Mutating a minibinder against an HTH merR-type domain-containing protein

The target is an HTH merR-type domain-containing protein from unclassified Lentisphaerota.

Target sequence: MYNIETLAKLAGISRRAVRFYIQRGLLSPPEGQARGAYYTEKHLERLKEILKLSGQGVPLQKMNSVLDGGLKIKEEGAVYRVDGGVRKSRWERVEILKGVELHFYPNLLDEDDLSKIKNFISKIAGEKD

Starting binder sequence: SIPERVLREIRRAFNKIVRLFKEGKLSREEAFEALEAAIDIILAKYKSQMSEDQLEFIVLRADRIEKEIARKLAELQ

Structure prediction before any mutation:
Amino acid sequence: MYNIETLAKLAGISRRAVRFYIQRGLLSPPEGQARGAYYTEKHLERLKEILKLSGQGVPLQKMNSVLDGGLKIKEEGAVYRVDGGVRKSRWERVEILKGVELHFYPNLLDEDDLSKIKNFISKIAGEKD
Amino acid sequence: SIPERVLREIRRAFNKIVRLFKEGKLSREEAFEALEAAIDIILAKYKSQMSEDQLEFIVLRADRIEKEIARKLAELQ
């Protein structure tokens, strides 16, 4: 059981950063009321996950989907060309359903797009006779 | 860039606060309060000019700068 100062210290950030993530719906608000408000190990674990994704360059708007929605994001990459013909390319790979993966250009499909695709595939499978 | 301007303004404000503390014009507690207030004021000034990801970057970077300054203030006793 932690107050906000202890939570922030354990995560290696400021209270301002903790509040920033709460205000954006990435970290749950504290439990309890007013002066009895407290944070749990679940808050600390979530905060560590958020900070890991932040360090990997994951945009804030994608973090909830990565952590809560069962979607997996590999290292986000870009296709670029280096003078001399050497290429580096990265693709997002998402397991949309068991046994079904989508491979697409980074940032081509957002979480809303992926959810629509998942729903469509599930509908087709459910309509099968 | 706007994020670099924001960080420069934060650093400038922090340097001023440290100077005032060294001159005896602020207590240690007043200096810490001023550091926090400076970040909030500067973020509010530029908030509409930054994306949410840029705000996250500034918040996290300002945290590191503030911790270093707070350590220096503790050492000046």
């Amino acid at each position: 059981m932690y107050n906000i100062e202890t939570l922030a210290k354990l995560a290696g950030i400021s209270r301002r950063a903790v509040r920033f993530y709460i205000q954006r719906g990435l970290l749950s608000p504290p439990e309890g009321q007013a002066r009895g408000a407290y944070y749990t190990e679940k808050h600390l674990e979530r905060l560590k996950e958020i900070l890991k994704l932040s360090g990997q360059g994951v945009p804030l708007q994608k973090m909830n989907s990565v952590l809560d929605g069962g979607l997996k994001i590999k290292e986000e990459g870009a296709v670029y060309r280096v003078d001399g013909g050497v290429r580096k390319s990265r693709w997002e790979r998402v397991e949309i359903l068991k046994g079904v993966e989508l491979h697409f250009y980074p940032n081509l499909l957002d979480e809303d797009d992926l959810s629509k695709i998942k729903n469509f595939i599930s509908k087709i499978a459910g309509e099968k006779d | 860039s706007i994020p670099e301007r924001v960080l420069r303004e934060i650093r400038r404000a922090f340097n001023k606060i440290v100077r005032l503390f060294k001159e005896g014009k602020l207590s240690r507690e007043e200096a810490f309060e001023a550091l926090e207030a400076a970040i909030d004021i500067i973020l509010a000034k530029y908030k509409s000019q930054m994306s949410e990801d840029q705000l996250e970057f500034i918040v996290l970077r300002a945290d590191r700068i503030e911790k270093e300054i707070a350590r220096k203030l503790a050492e000046l006793q």

Nothing here was measured in a lab: the structures are predictions, and each effect is judged from the modelled interface.

The first variant changes the binder's glutamate 52 to aspartate and valine 59 to isoleucine, and it is predicted to bind better. Both sit on helix 3. The shorter Asp52 keeps the salt bridge to the target's Arg24 and now also rests against it. Ile59 retains valine's contacts with target Arg16 and Ala17, and its extra carbon reaches Phe20. Closer packing at either site could explain the gain, and both mutations pass into the working design.

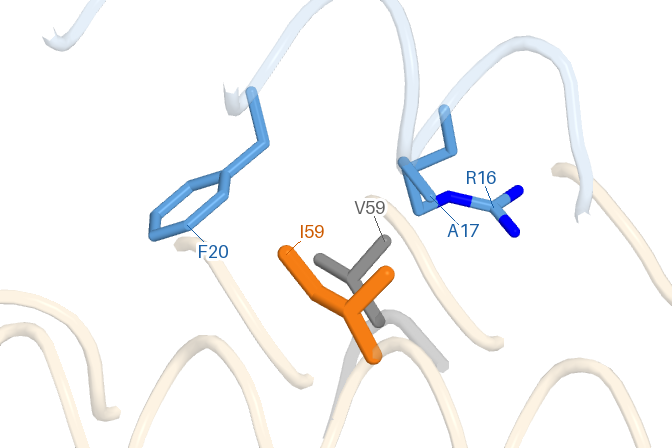
Valine 59 to isoleucine beside target Arg16, Ala17 and Phe20, with the old side chain gray, the new one orange and the target's residues blue. The close-ups each come from a single predicted structure, whose polar contacts are dashed; the text counts only contacts that most of the models share.

Changing aspartate 40 to asparagine, on helix 2, leaves predicted binding about the same. The salt bridge to the target's Arg16 becomes a hydrogen bond, so a neutral polar partner seems sufficient here. The working design keeps Asp40.

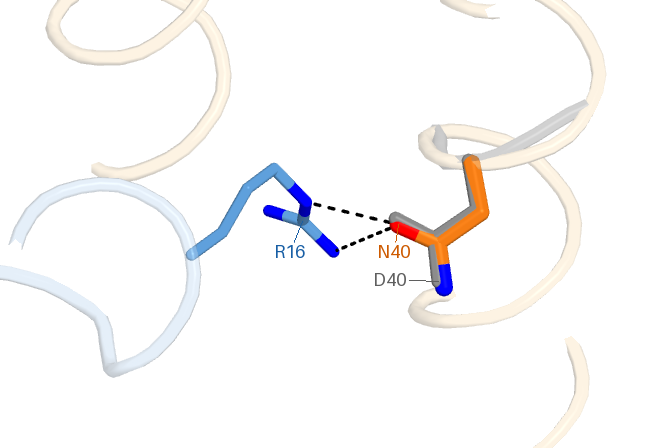
Aspartate 40 to asparagine beside target Arg16, with the old binder laid onto the new pose.

With isoleucine 58 changed to serine, the design is expected to be a stronger binder. Neither side chain at this helix 3 position makes lasting contact with the target, so the contacts do not explain the gain. Ser58 joins the working design.

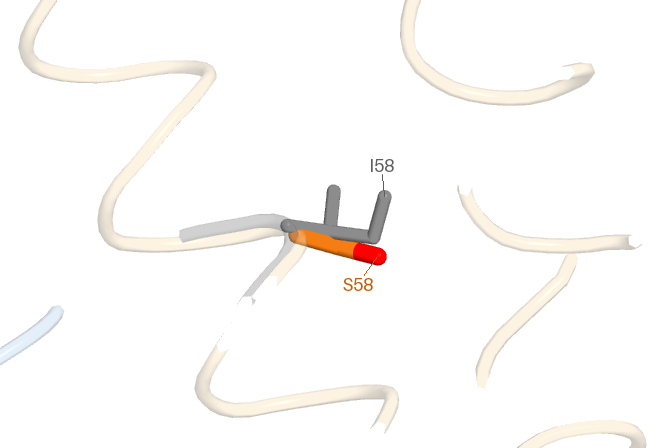
Isoleucine 58 to serine, with the old binder laid onto the new pose and no target residue near enough to draw.

The next variant pairs isoleucine 39 to glutamate with glutamate 56 to proline, and is predicted to bind far worse. The model can no longer place the binder with confidence. In the working design, Ile39 on helix 2 leans on the target's Arg16, while Glu56 on helix 3 lies against target Phe20, Tyr21 and Leu60 and hydrogen bonds to Tyr21 and Ser54. Proline cannot supply those bonds and tends to break helices, though Glu39 may share the blame.

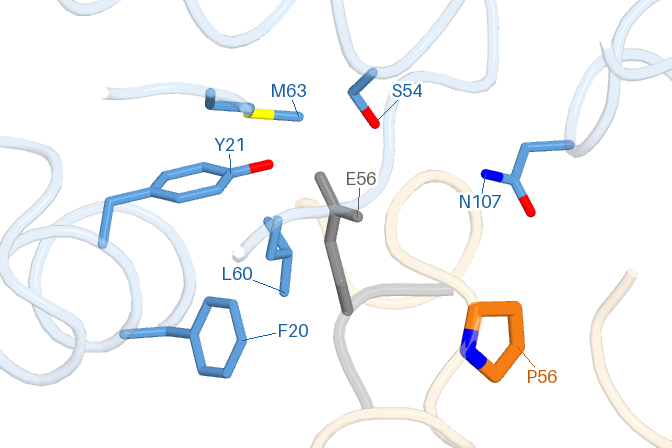
Glutamate 56 to proline, laid onto the earlier pose, with target residues including Phe20, Tyr21, Ser54 and Leu60.

Isoleucine 39 to methionine, together with isoleucine 59 to valine, gives what is expected to be a much weaker binder. Met39 still touches the target's Arg16, while Val59 keeps Arg16 and Ala17 but falls short of Phe20. That fits the idea that reaching the ring matters, although the flexible methionine could also be costly.

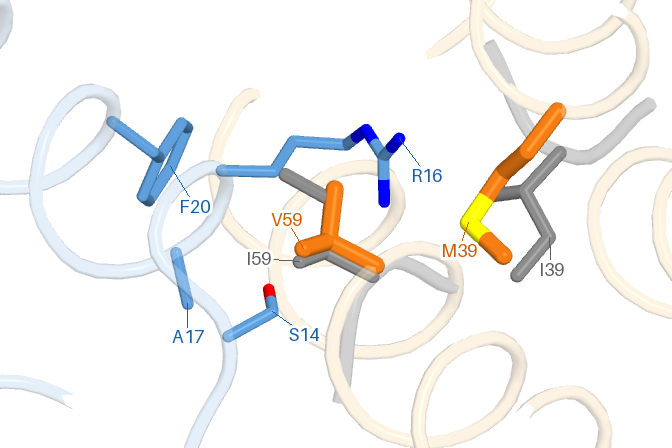
Isoleucine 59 to valine and isoleucine 39 to methionine, with target Ser14, Arg16, Ala17 and Phe20.

When aspartate 53 on helix 3 goes to isoleucine, the binder is predicted to bind much worse. Asp53 hydrogen bonds to the backbone of the target's Leu60, which a hydrocarbon side chain cannot do. Ile53 only grazes that leucine, and the binder's Glu56 loses its contact with it too, suggesting that the aspartate holds this part of the interface together.

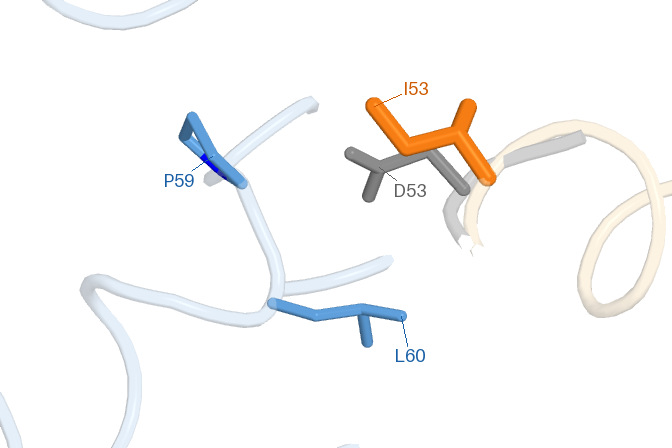
Aspartate 53 to isoleucine beside target Pro59 and Leu60.

Glutamate 56 to glutamine is expected to make a weaker binder. Gln56 preserves the packing against target Phe20, Tyr21 and Leu60 and the hydrogen bonds to Tyr21 and Ser54, so no lost contact accounts for the drop. Perhaps a charged carboxylate accepts bonds from those hydroxyls more strongly than an amide does.

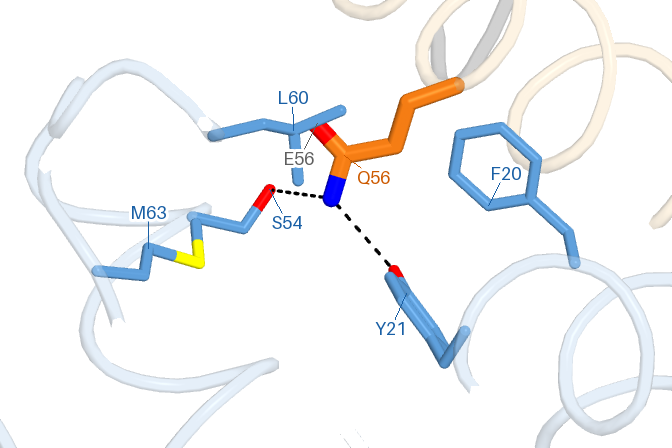
Glutamate 56 to glutamine among target Phe20, Tyr21, Ser54, Leu60 and Met63.

A variant carrying arginine 61 to leucine is predicted to bind far worse. From helix 3, Arg61 hydrogen bonds to the backbone of target Asn107 and Leu108, lies along Leu109 and Asp110, and forms salt bridges with Asp110 and Asp113. Leucine has neither the charge nor the donors for this acidic stretch, and the binder shifts. Its Leu61 and Leu7 now meet target Ile117, and its Glu4 pairs with target Lys116 but approaches the like-charged Asp113. These contacts appear to be a poor substitute.

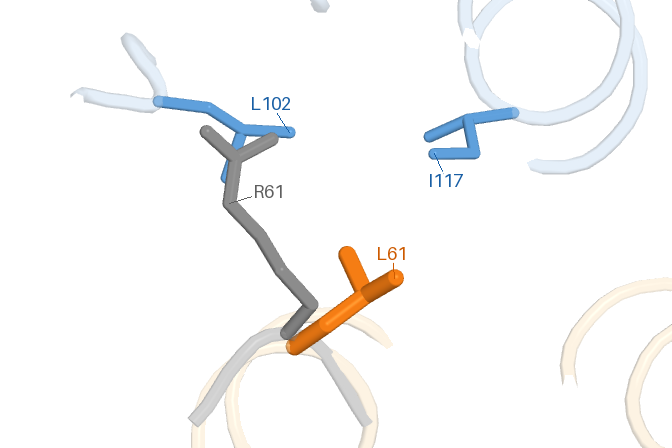
Arginine 61 to leucine with target Leu102 and Ile117, the old binder laid onto the new pose.

On helix 1, glutamate 4 to tyrosine makes no real difference to predicted binding. Glu4 sits near the target's Glu111, and tyrosine removes that pairing of like charges without forming a stable contact of its own. The repulsion probably costs little, and Glu4 stays.

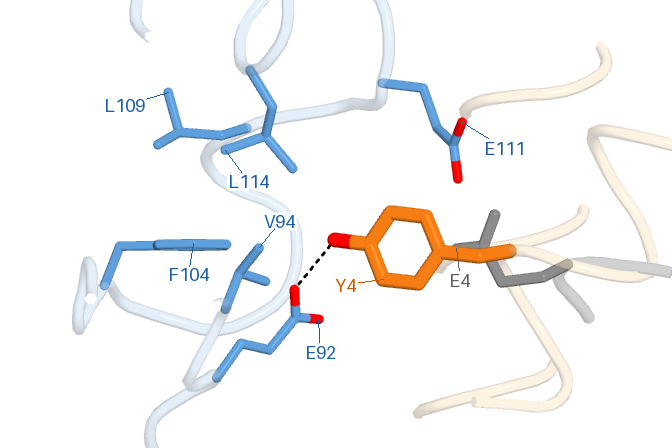
Glutamate 4 to tyrosine, with target residues including Phe104, Leu109, Glu111 and Leu114.

Combining glutamate 56 to proline with lysine 67 to methionine yields a design expected to be a far weaker binder. No reliable binding position emerges. Lys67, on helix 3, only brushes the target's Gly12 in the working design, so losing Glu56 is the likelier cause, though this variant does not isolate it.

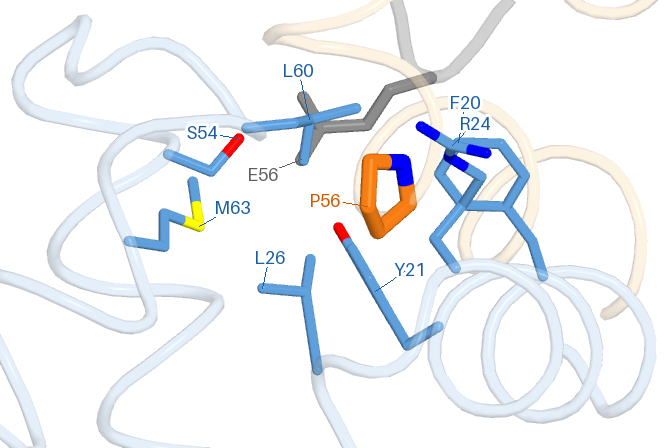
Glutamate 56 to proline, laid onto the earlier pose, near target residues including Phe20, Tyr21, Arg24 and Ser54.

Glutamate 56 to phenylalanine, on its own, is predicted to bind far worse, and the binder's placement is again uncertain. A ring might seem suited to the target's Phe20, Tyr21 and Leu60, but it is bulky and cannot replace the hydrogen bonds to Tyr21 and Ser54. The site appears to need a slim side chain with a polar tip.

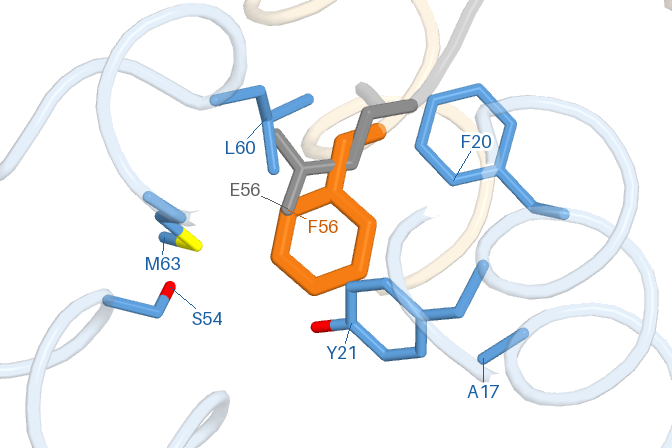
Glutamate 56 to phenylalanine among target Ala17, Phe20, Tyr21, Ser54, Leu60 and Met63.

With isoleucine 39 to tyrosine and glutamate 56 to tyrosine, the design is expected to be a much weaker binder. The model settles on no dependable complex. Tyr56 offers a hydroxyl, but well beyond where the carboxylate meets target Tyr21 and Ser54. Tyr39 also adds bulk where isoleucine met target Arg16, and the two effects cannot be separated.

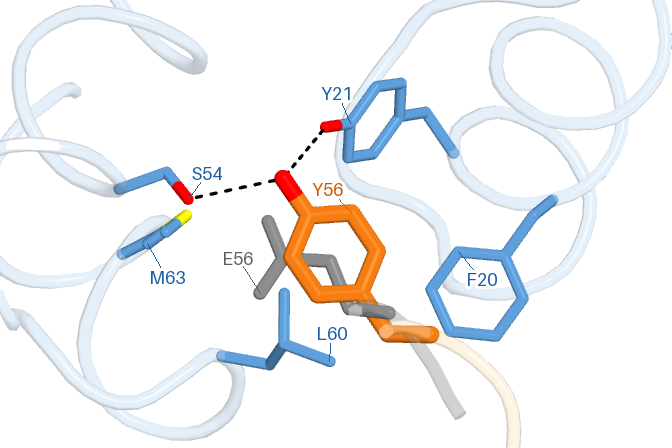
Glutamate 56 to tyrosine among target Phe20, Tyr21, Ser54, Leu60 and Met63.

Leucine 43 to phenylalanine, on helix 2, is predicted to bind worse. Both side chains make only glancing contact with the target's Arg16, so the interface offers no clear reason. The ring may fit less well between the binder's own helices.

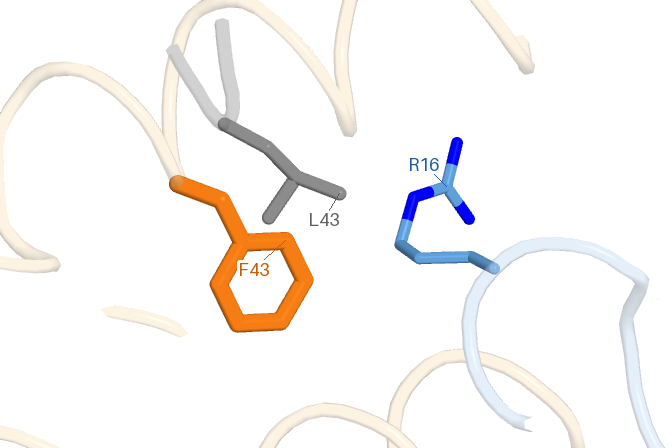
Leucine 43 to phenylalanine beside target Arg16.

Two helix 3 mutations, phenylalanine 57 to methionine and aspartate 63 to glutamate, together give a design expected to be a weaker binder. Met57 gives up phenylalanine's contact with the target's Asn107. Asp63 nestles against target Ser14, hydrogen bonds to its side chain and backbone, and forms a salt bridge with Arg16. Of these, the longer Glu63 keeps only the backbone bond, while picking up contact with target Ile13. The losses at either position could be responsible.

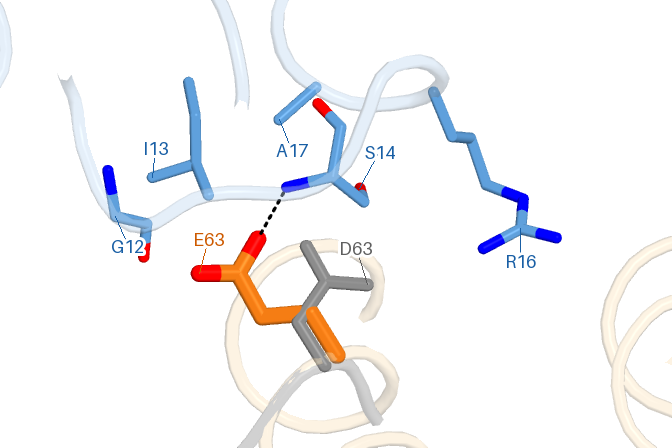
Aspartate 63 to glutamate beside target Gly12, Ile13, Ser14, Arg16 and Ala17.

Changing aspartate 53 to threonine produces a variant predicted to bind far worse. Thr53 merely skims the target's Pro59 and Leu60, and the bond to the Leu60 backbone is gone. Polarity alone seems insufficient, and the site probably needs aspartate's reach and carboxylate.

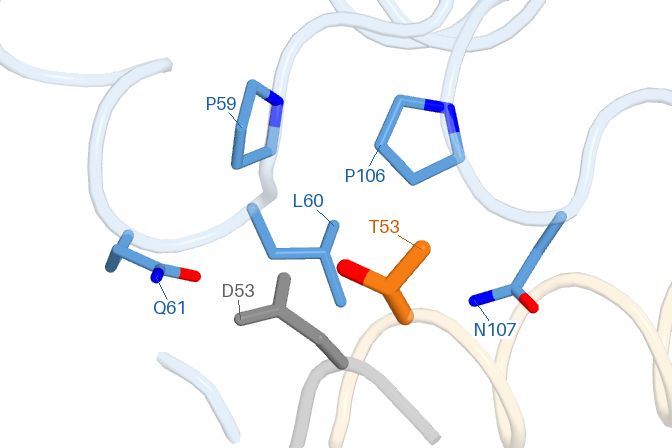
Aspartate 53 to threonine, with target Pro59, Leu60, Gln61, Pro106 and Asn107.

Leucine 43 to isoleucine plus glutamate 56 to glutamine is expected to make a far weaker binder. Gln56 again keeps glutamate's contacts, Ile43 loses the faint touch on target Arg16, and the binder's Asp53 gains contact with target Pro59. The drop exceeds that for Gln56 alone, which suggests an added cost from isoleucine, perhaps because its branched shape suits this helix less well.

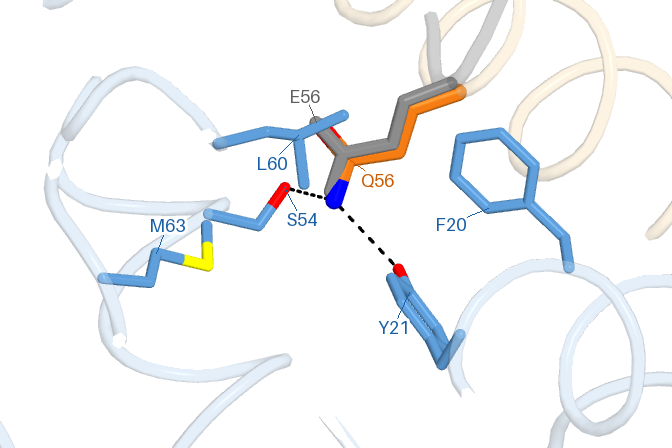
Glutamate 56 to glutamine, with target Phe20, Tyr21, Ser54, Leu60 and Met63.

A variant with aspartate 53 to methionine and arginine 61 to glycine is predicted to bind much worse. Met53 rests on the target's Pro59 in place of the bond to the Leu60 backbone, and Gly61 has no side chain to reach the target's acidic stretch. Both positions were costly to change singly, so both probably contribute.

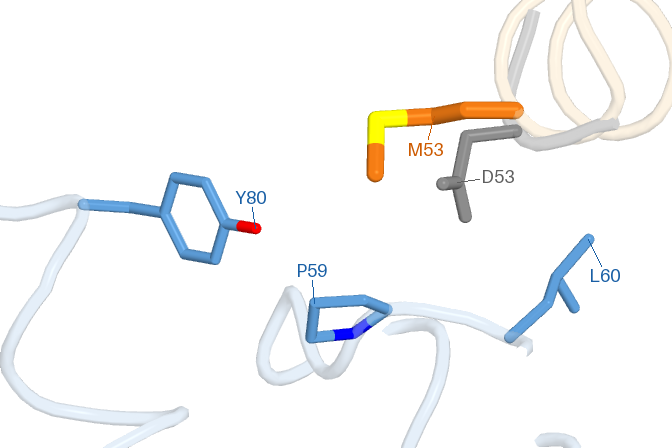
Aspartate 53 to methionine, with target Pro59, Leu60 and Tyr80.

The best design overall carries glutamate 52 to aspartate, isoleucine 58 to serine and valine 59 to isoleucine. It is predicted to bind far better than the starting design, with a confidently modelled interface.

Final binder sequence: SIPERVLREIRRAFNKIVRLFKEGKLSREEAFEALEAAIDIILAKYKSQMSDDQLEFSILRADRIEKEIARKLAELQ

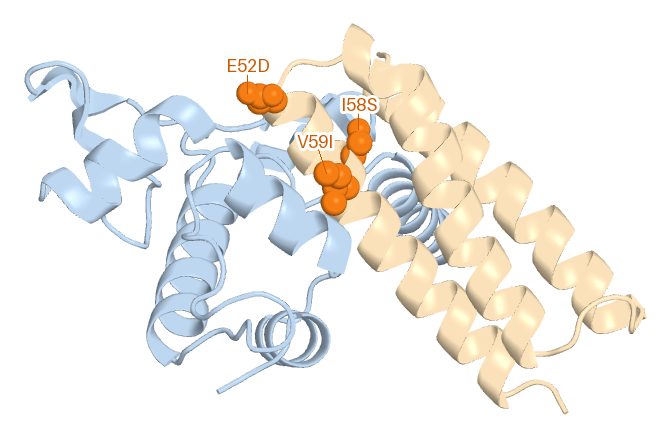
The final complex, with the target pale blue, the binder pale orange and the side chains that differ from the start as orange spheres.

For this target, the predictions favor a binder whose helix 3 presents well-placed charged side chains. The best supported are Asp53 for the backbone of target Leu60, Glu56 for target Tyr21 and Ser54, and Arg61 for the target stretch from Asn107 to Asp113. On evidence from paired mutations only, they also favor Ile59 reaching target Phe20, Asp52 against Arg24, Phe57 against Asn107, and the short Asp63 at Ser14 and Arg16. Serine is preferred to isoleucine at binder position 58, for reasons the contacts leave open.

On helix 2, the predictions support keeping Leu43 and, less certainly, Ile39, while position 40 accepts aspartate or asparagine opposite target Arg16. Position 4 on helix 1 tolerates either glutamate or tyrosine. They argue against a ring, proline or even glutamine at binder position 56, hydrophobic residues or threonine at 53, and removing the long positive side chain at 61.